Mutations in a helical minibinder against an actinomycete SRPBCC family protein

Binding a largely nonpolar surface requires side chains that match its shape while leaving nearby charged groups solvated or paired. The site on this SRPBCC family protein from Actinomycetes posed that problem, with a hydrophobic helix lying beside strands and loops of mixed polarity. All structures and binding outcomes described here were computed, not measured.

Target sequence: MREINRSAIASTSREAAFAYLDDYRNVPQWMFGITRFEPRGEITSGLGATYDATMQIGPKALTSVVHVTEWVPDERLTLESVEGLSNSSTWSFVDLDEGQTRLDVIFRYSLPGGIAGKLLGAVVEPVVGQAIRHTESTLRSQLEAAQRR

Starting binder, 94 residues: EEEELTFEEKLEVKDDTYDALIAYYKDGDAEKLLEIIQKYENVDSPFFFHVKFYIVLAILPVAKGNDEAFEKLLEEFKASFDDYFDEEEEKELQ

Here is the predicted structure of the unmutated complex.
């Protein structure tokens, strides 16, 4: 079990940041390669929601099923996948002064041993950093657009 | 942020990764792959994400010693980068 911790400060409210990440339609914006992220059943948000995810790069596609295993409005969201590489991501939203929010992500995953584990770990760590940076960047852009109205 | 790599860096990464994948398959030596990932660890671009994706895809064919799957993966890797070079850059590759 490996754990990666990353944080970013977003110039937005906690409620807006949570709503952005809770909306499955936004996942392709902050996770490279995701071409499909759709509800598997009738629950489209909240605890117990389940999604079919596809990551497609060039001619190759990887699929998984993603579950919401923790959902505390405006405070915490956990996404978990057990197919293939077992992993979970927990997003926490902490109010800061001046309308800012600290985003914390804890990503946990299982590694194969040996050389394969070294390669996979070396790829996954920067990808988690990209995800939180893309999230912050999108939230900042949304705030700037709203301020121009 | 898709444009952090220059033309020269994209060409170098593609060619070095191709050779490093062969070394990984033939010798079990992942050192060059790890060096490439580390050298560009802060690059946030579709090009480099594509590179890393293929490195991960190579893990299974290498572990199984599957020549056919590896050769197919390598061909796809080489051919899958055309969209990351514009027409002027492609002419310089010739």
């Amino acid at each position: 079990m490996r754990e990666i911790n990353r944080s970013a400060i977003a110039s937005t409210s906690r409620e807006a940041a949570f709503a952005y990440l809770d909306d499955y339609r936004n996942v392709p914006q902050w996770m490279f390669g995701i071409t499909r992220f759709e509800p598997r059943g009738e629950i489209t948000s909240g605890l117990g929601a389940t999604y079919d995810a596809t990551m497609q790069i060039g001619p190759k596609a990887l699929t998984s099923v993603v579950h919401v295993t923790e959902w505390v409005p405006d405070e915490r969201l956990t996404l978990e996948s057990v197919e293939g590489l077992s992993n979970s991501s927990t997003w926490s939203f902490v109010d800061l002064d001046e309308g800012q929010t600290r985003l914390d992500v804890i990503f946990r995953y299982s590694l194969p041993g040996g050389i394969a584990g070294k390669l996979l770990g070396a790829v996954v760590e920067p990808v988690v950093g990209q995800a939180i940076r893309h999230t912050e960047s999108t939230l900042r852009s949304q705030l700037e657009a709203a301020q121009r109205r | 942020e898709e444009e952090e790599l220059t033309f020269e860096e994209k060409l170098e990464v593609k060619d070095d990764t191709y050779d490093a994948l062969i070394a990984y398959y033939k010798d079990g030596d992942a050192e060059k792959l790890l060096e490439i990932i580390q050298k560009y660890e802060n690059v946030d671009s579709p090009f480099f994400f594509h590179v890393k994706f293929y490195i991960v895809l190579a893990i299974l064919p290498v572990a199984k010693g599957n020549d056919e799957a590896f050769e197919k993966l390598l061909e796809e890797f080489k051919a899958s980068f055309d969209d990351y070079f514009d027409e002027e850059e492609e002419k310089e590759l010739q």

Each variant was built on, and compared with, the best design so far, termed the parent sequence. All mutations were in the binder, and target residues are identified as such.

Evaluation of P46L+K52D+L73R+E76L predicted much poorer binding. In the parent sequence, P46 lay against target F32, K52 lay against target V123, and E76 formed a salt bridge with target K60, which L73 only grazed. The variant could not be placed reliably. Removing the ion pair and bringing a carboxylate near a nonpolar helix were both plausible costs.

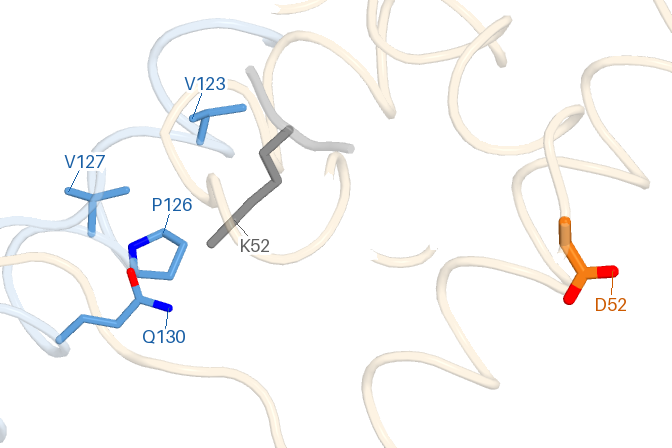
K52D overlaid on the parent pose near target V123, P126, V127 and Q130, with the old side chain gray, the new orange and target residues blue. Throughout, dashed lines are the polar contacts of just the one model drawn; the text follows the consensus of the predictions, so the two can differ.

For L33I+K52L, the predicted effect was strongly unfavorable. L33 in helix 2 had contacted target L119, and K52 in helix 3 had contacted target V123. No dependable complex emerged. Both replacements were hydrophobic, which suggested that nonpolar character alone was insufficient, although the cause remained unresolved.

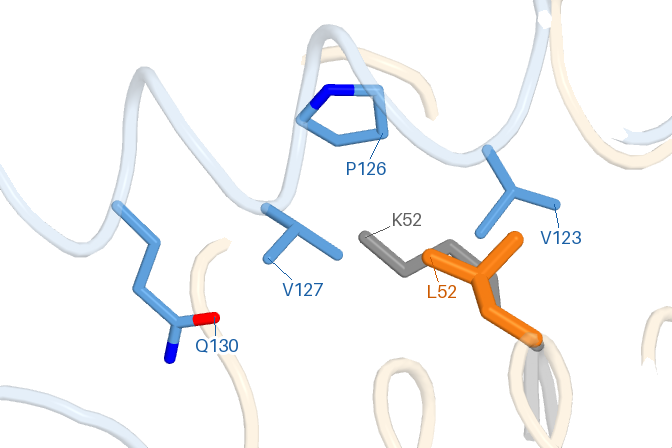
K52L with target V123, P126, V127 and Q130.

L34F+F53L amounted to a large downgrade in modelled binding. L34 had rested on target K118 and L119, while F53 had spanned target M55, I57, K60 and L62. Exchanging the aliphatic and aromatic side chains reshaped both contacts and left the binding geometry uncertain.

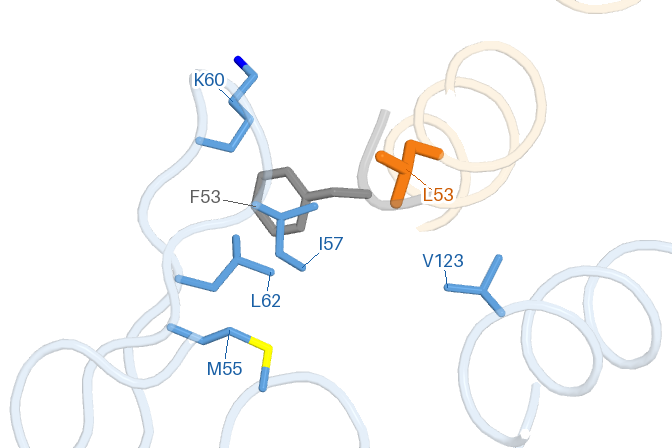
F53L with target M55, I57, K60, L62 and V123.

If F53R+Y54Q were introduced, the models indicated, binding would be severely compromised. Y54 had been marginal, near target P59 and K60, and the variant had no well-defined orientation. Arginine at 53 may have been poorly suited to a mostly nonpolar patch that already carried the positive charge of target K60.

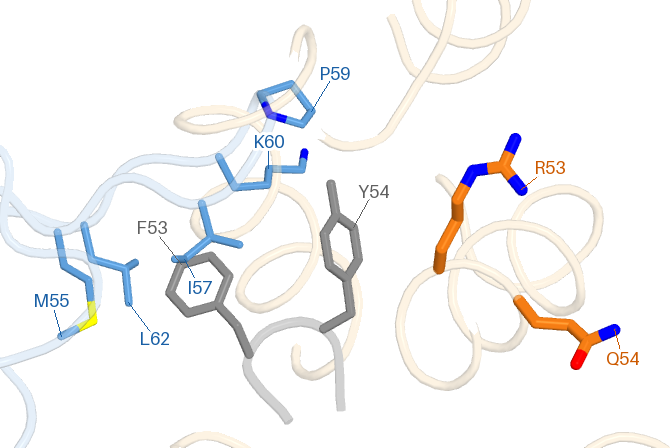
F53R+Y54Q overlaid on the parent pose near target M55, I57, P59, K60 and L62.

Following Y24F+F53V, the complex showed impaired predicted binding. Without its hydroxyl, residue 24 in helix 1 kept target L119 and added target I115. V53 retained only target I57 from the broad phenylalanine footprint, while Y54 gained target I57 and L57 gained target L62. Reduced coverage of the strands may have outweighed these gains in this background.

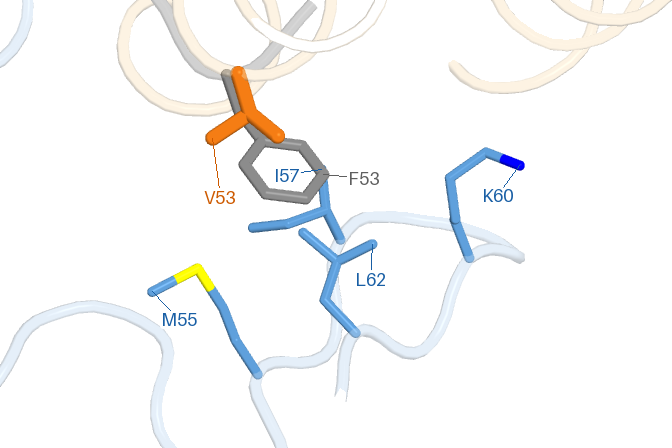
F53V with target M55, I57, K60 and L62.

With Y24F+V43S+P46M+H50M, the binder was expected to bind less tightly. F24 and M46 kept their predecessors' partners, target L119 and F32, and residue 43 stayed peripheral. M50 lacked the steady contact that histidine had made with target I57. D44 also lost its hydrogen bond to target H134, and F49 lost target M55. New contacts elsewhere, including I37 with target V123, apparently did not compensate.

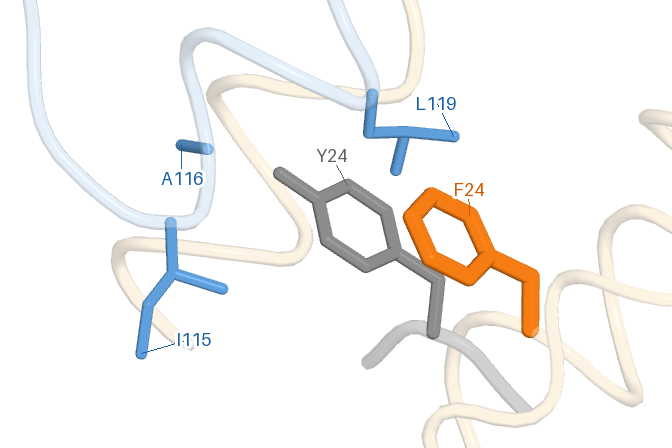
Y24F with target I115, A116 and L119.

Evaluation of E41K+D44Q+L57M+S80T pointed to much poorer predicted binding. The loop residue D44 had formed a salt bridge with target R133 and a hydrogen bond with target H134. L57 had lain against target K60, whereas E41 and S80 were at the fringe. No credible arrangement was found, possibly because two acidic groups were removed from a loop near the target arginine.

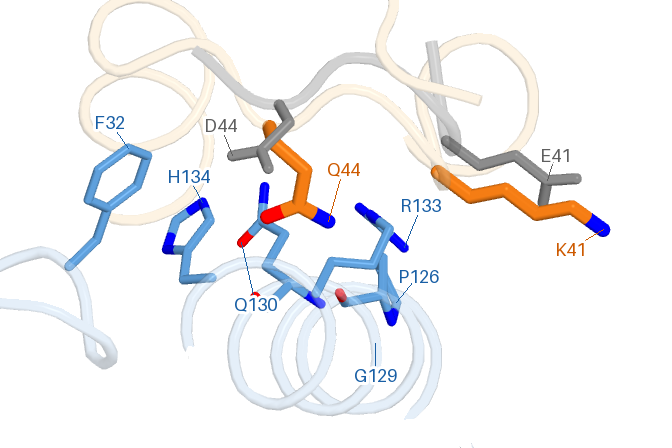
D44Q+E41K overlaid on the parent pose near target F32, P126, G129, Q130, R133 and H134.

V43N+K52H was computed to be highly unfavorable. V43 had only skirted target Q130, and the variant's position on the target was unresolved. Like aspartate and leucine before it, histidine lacked the long, flexible, charged side chain that K52 laid against target V123. This suggested a preference for lysine, although it was never replaced alone.

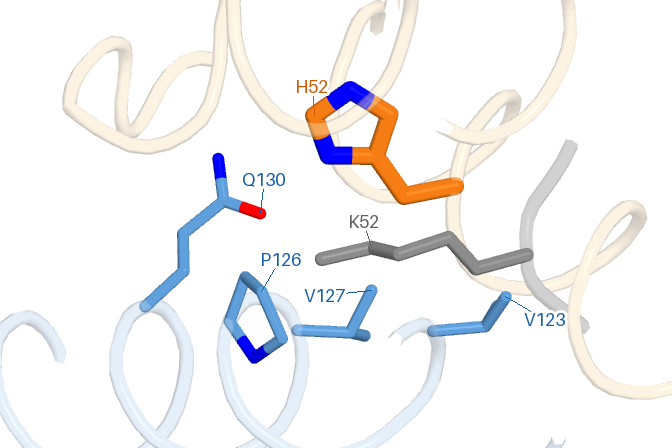
K52H with target V123, P126, V127 and Q130.

Y24F+H50L+I55M+V56I represented an upgrade in predicted binding. F24 extended from target L119 to I115 and A116. L50 kept target I57 and added target P59. M55 reached target V123, where isoleucine had made only a glancing contact with target L119. I56, one carbon larger than valine, added target V124 and V127 to target L120 and V123.

Nearby, K52 gained target V127, although D44 lost its hydrogen bond to target H134. Fuller nonpolar coverage probably explained the improvement, but no single mutation could be credited. This variant became the parent sequence.

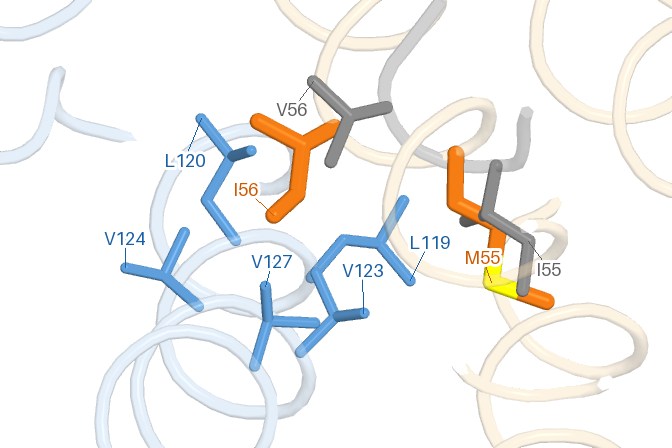
V56I+I55M with target L119, L120, V123, V124 and V127.

Were D44Y+L60F introduced, predicted binding would be greatly weakened. In the new parent sequence, D44 was hydrogen-bonded to target Q130, and L60 sat against target G84, L85 and L120. The variant had no trustworthy placement. Aromatic rings may have been too bulky for these positions.

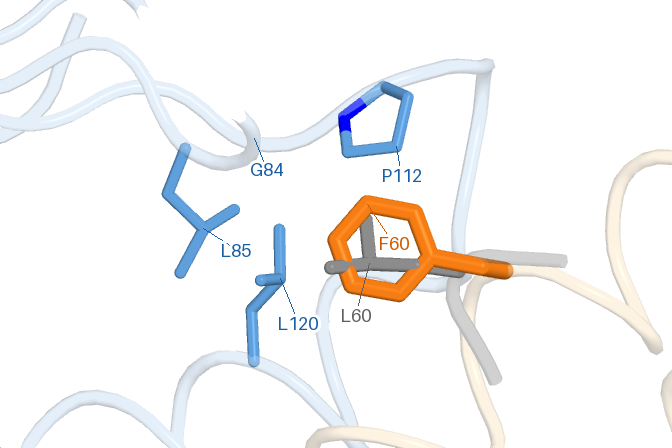
L60F with target G84, L85, P112 and L120.

Following F24V+M55A, modelled binding was sharply impaired. F24 had covered target I115, A116 and L119, and M55 had reached target V123. The models did not settle on a complex, consistent with shorter side chains leaving gaps along the target helix.

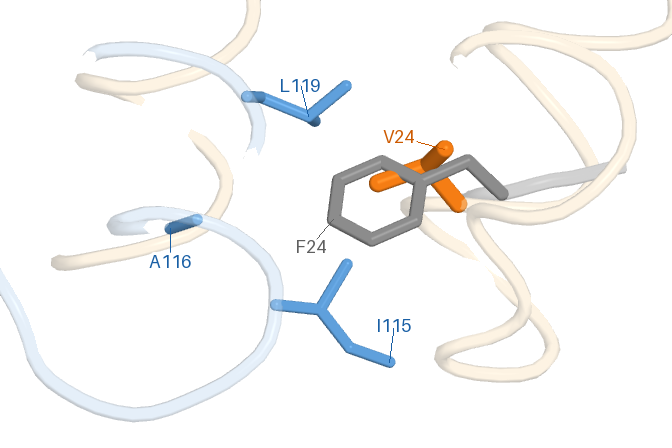
F24V with target I115, A116 and L119.

With A30P+F53V, the binder was predicted to bind more tightly. P30 in helix 2 added target I115 to the contact that alanine had made with target L119, and A63 gained target P112. V53 again kept only target I57, giving up target K60 and L62. Since F53V had also appeared in a poorer variant, a large ring at 53 seemed dispensable in some backgrounds, but valine itself was not shown to help. Both mutations were carried into the parent sequence.

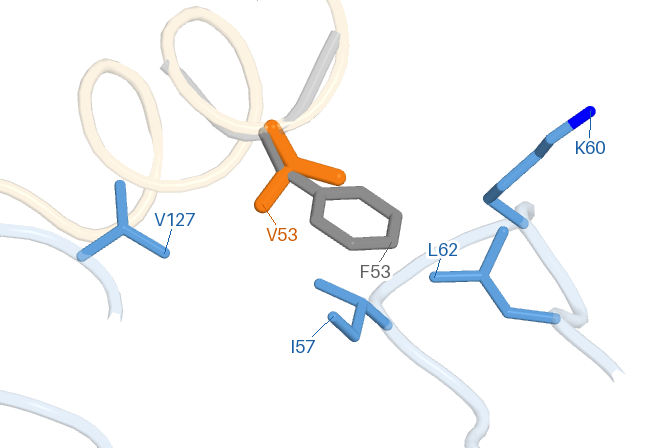
F53V with target I57, K60, L62 and V127.

Evaluation of L50I+I56L+L60H+E76Q suggested far poorer binding in the models, with no reliable binding mode. Isomeric swaps altered the branching of L50, against target I57 and P59, and of I56, against the target helix. Histidine put a polar ring near target L85 and L120, and glutamine removed the charge paired with target K60. Any of these could have contributed.

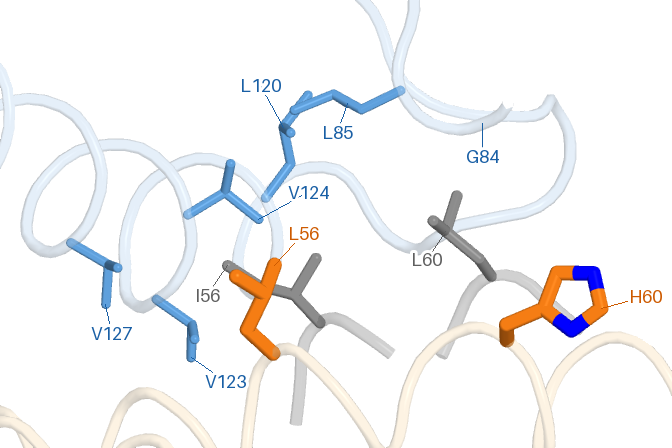
I56L+L60H with target G84, L85, L120, V123, V124 and V127.

The predicted effect of L33M+L50I+A63R+K64R was markedly unfavorable. M33 and R63 retained target L119 and P112, respectively, while R64 lost a faint contact with target G84. I50 kept target P59 but exchanged target I57 for G58. In addition, F24 lost target A116, P30 lost target I115, and I56 lost target L120. This looser nonpolar fit apparently outweighed a new salt bridge between E31 and target K118.

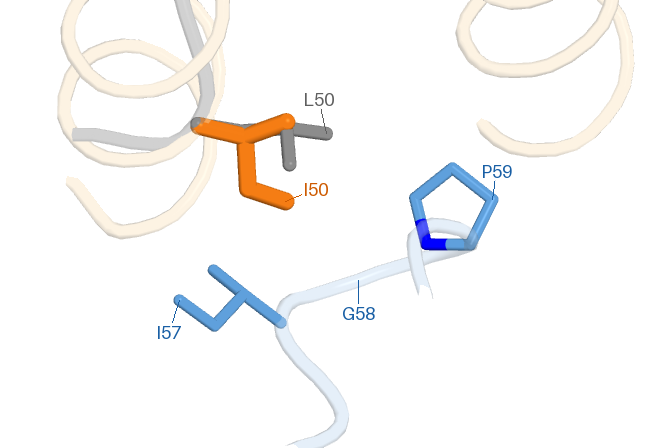
L50I with target I57, G58 and P59.

F24L+F49Y+K64G+E76I was a major downgrade in computed binding and yielded no convincing complex. F49 had contacted target F32, I57, V127 and Q130, a mostly nonpolar setting where a hydroxyl could be costly. The variant also lost the F24 ring beside target L119 and the E76 salt bridge, while glycine at the peripheral position 64 may have destabilized helix 3.

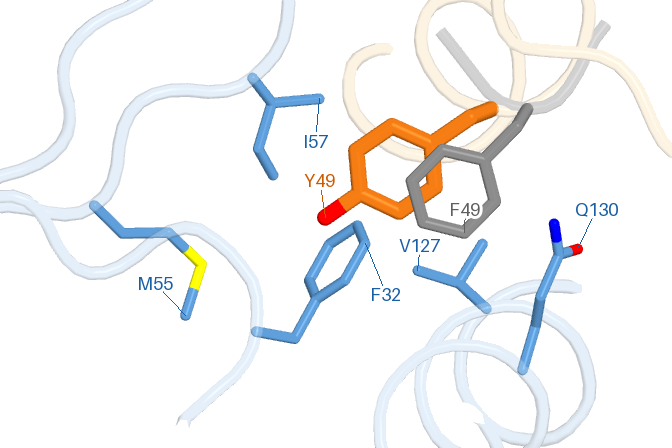
F49Y overlaid on the parent pose near target F32, M55, I57, V127 and Q130.

The best design overall carried Y24F+A30P+H50L+F53V+I55M+V56I. Its predicted binding was far better than that of the starting binder, and its interface was modelled with confidence.

Final sequence: EEEELTFEEKLEVKDDTYDALIAFYKDGDPEKLLEIIQKYENVDSPFFFLVKVYMILAILPVAKGNDEAFEKLLEEFKASFDDYFDEEEEKELQ

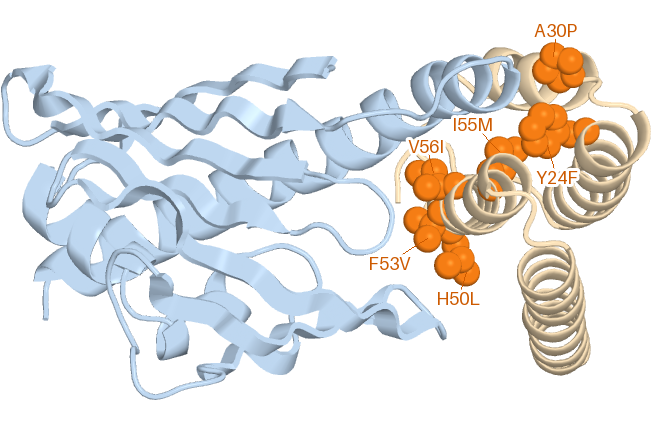
The final complex, with the target pale blue, the binder pale orange and side chains that differ from the start as orange spheres.

The predictions favored close nonpolar coverage of the target helix from I115 to V127. Binder F24, P30, L33, L34 and I37 covered one stretch, with M55, I56, I59 and the aliphatic stem of K52 completing the contact from helix 3. Binder F49, L50 and V53 gathered around target I57, L57 met target K60 and L62, and L60 and A63 reached the target loops. The favored polar partners were D44 for target Q130 and E76 for target K60.

Although no mutation was tested alone, the predictions argued against shortening binder residues 24 and 55, replacing K52, removing the acids at 44 and 76, changing the branching at 50 and 56, adding a hydroxyl at 49, or placing a charge at 53 or a ring at 60.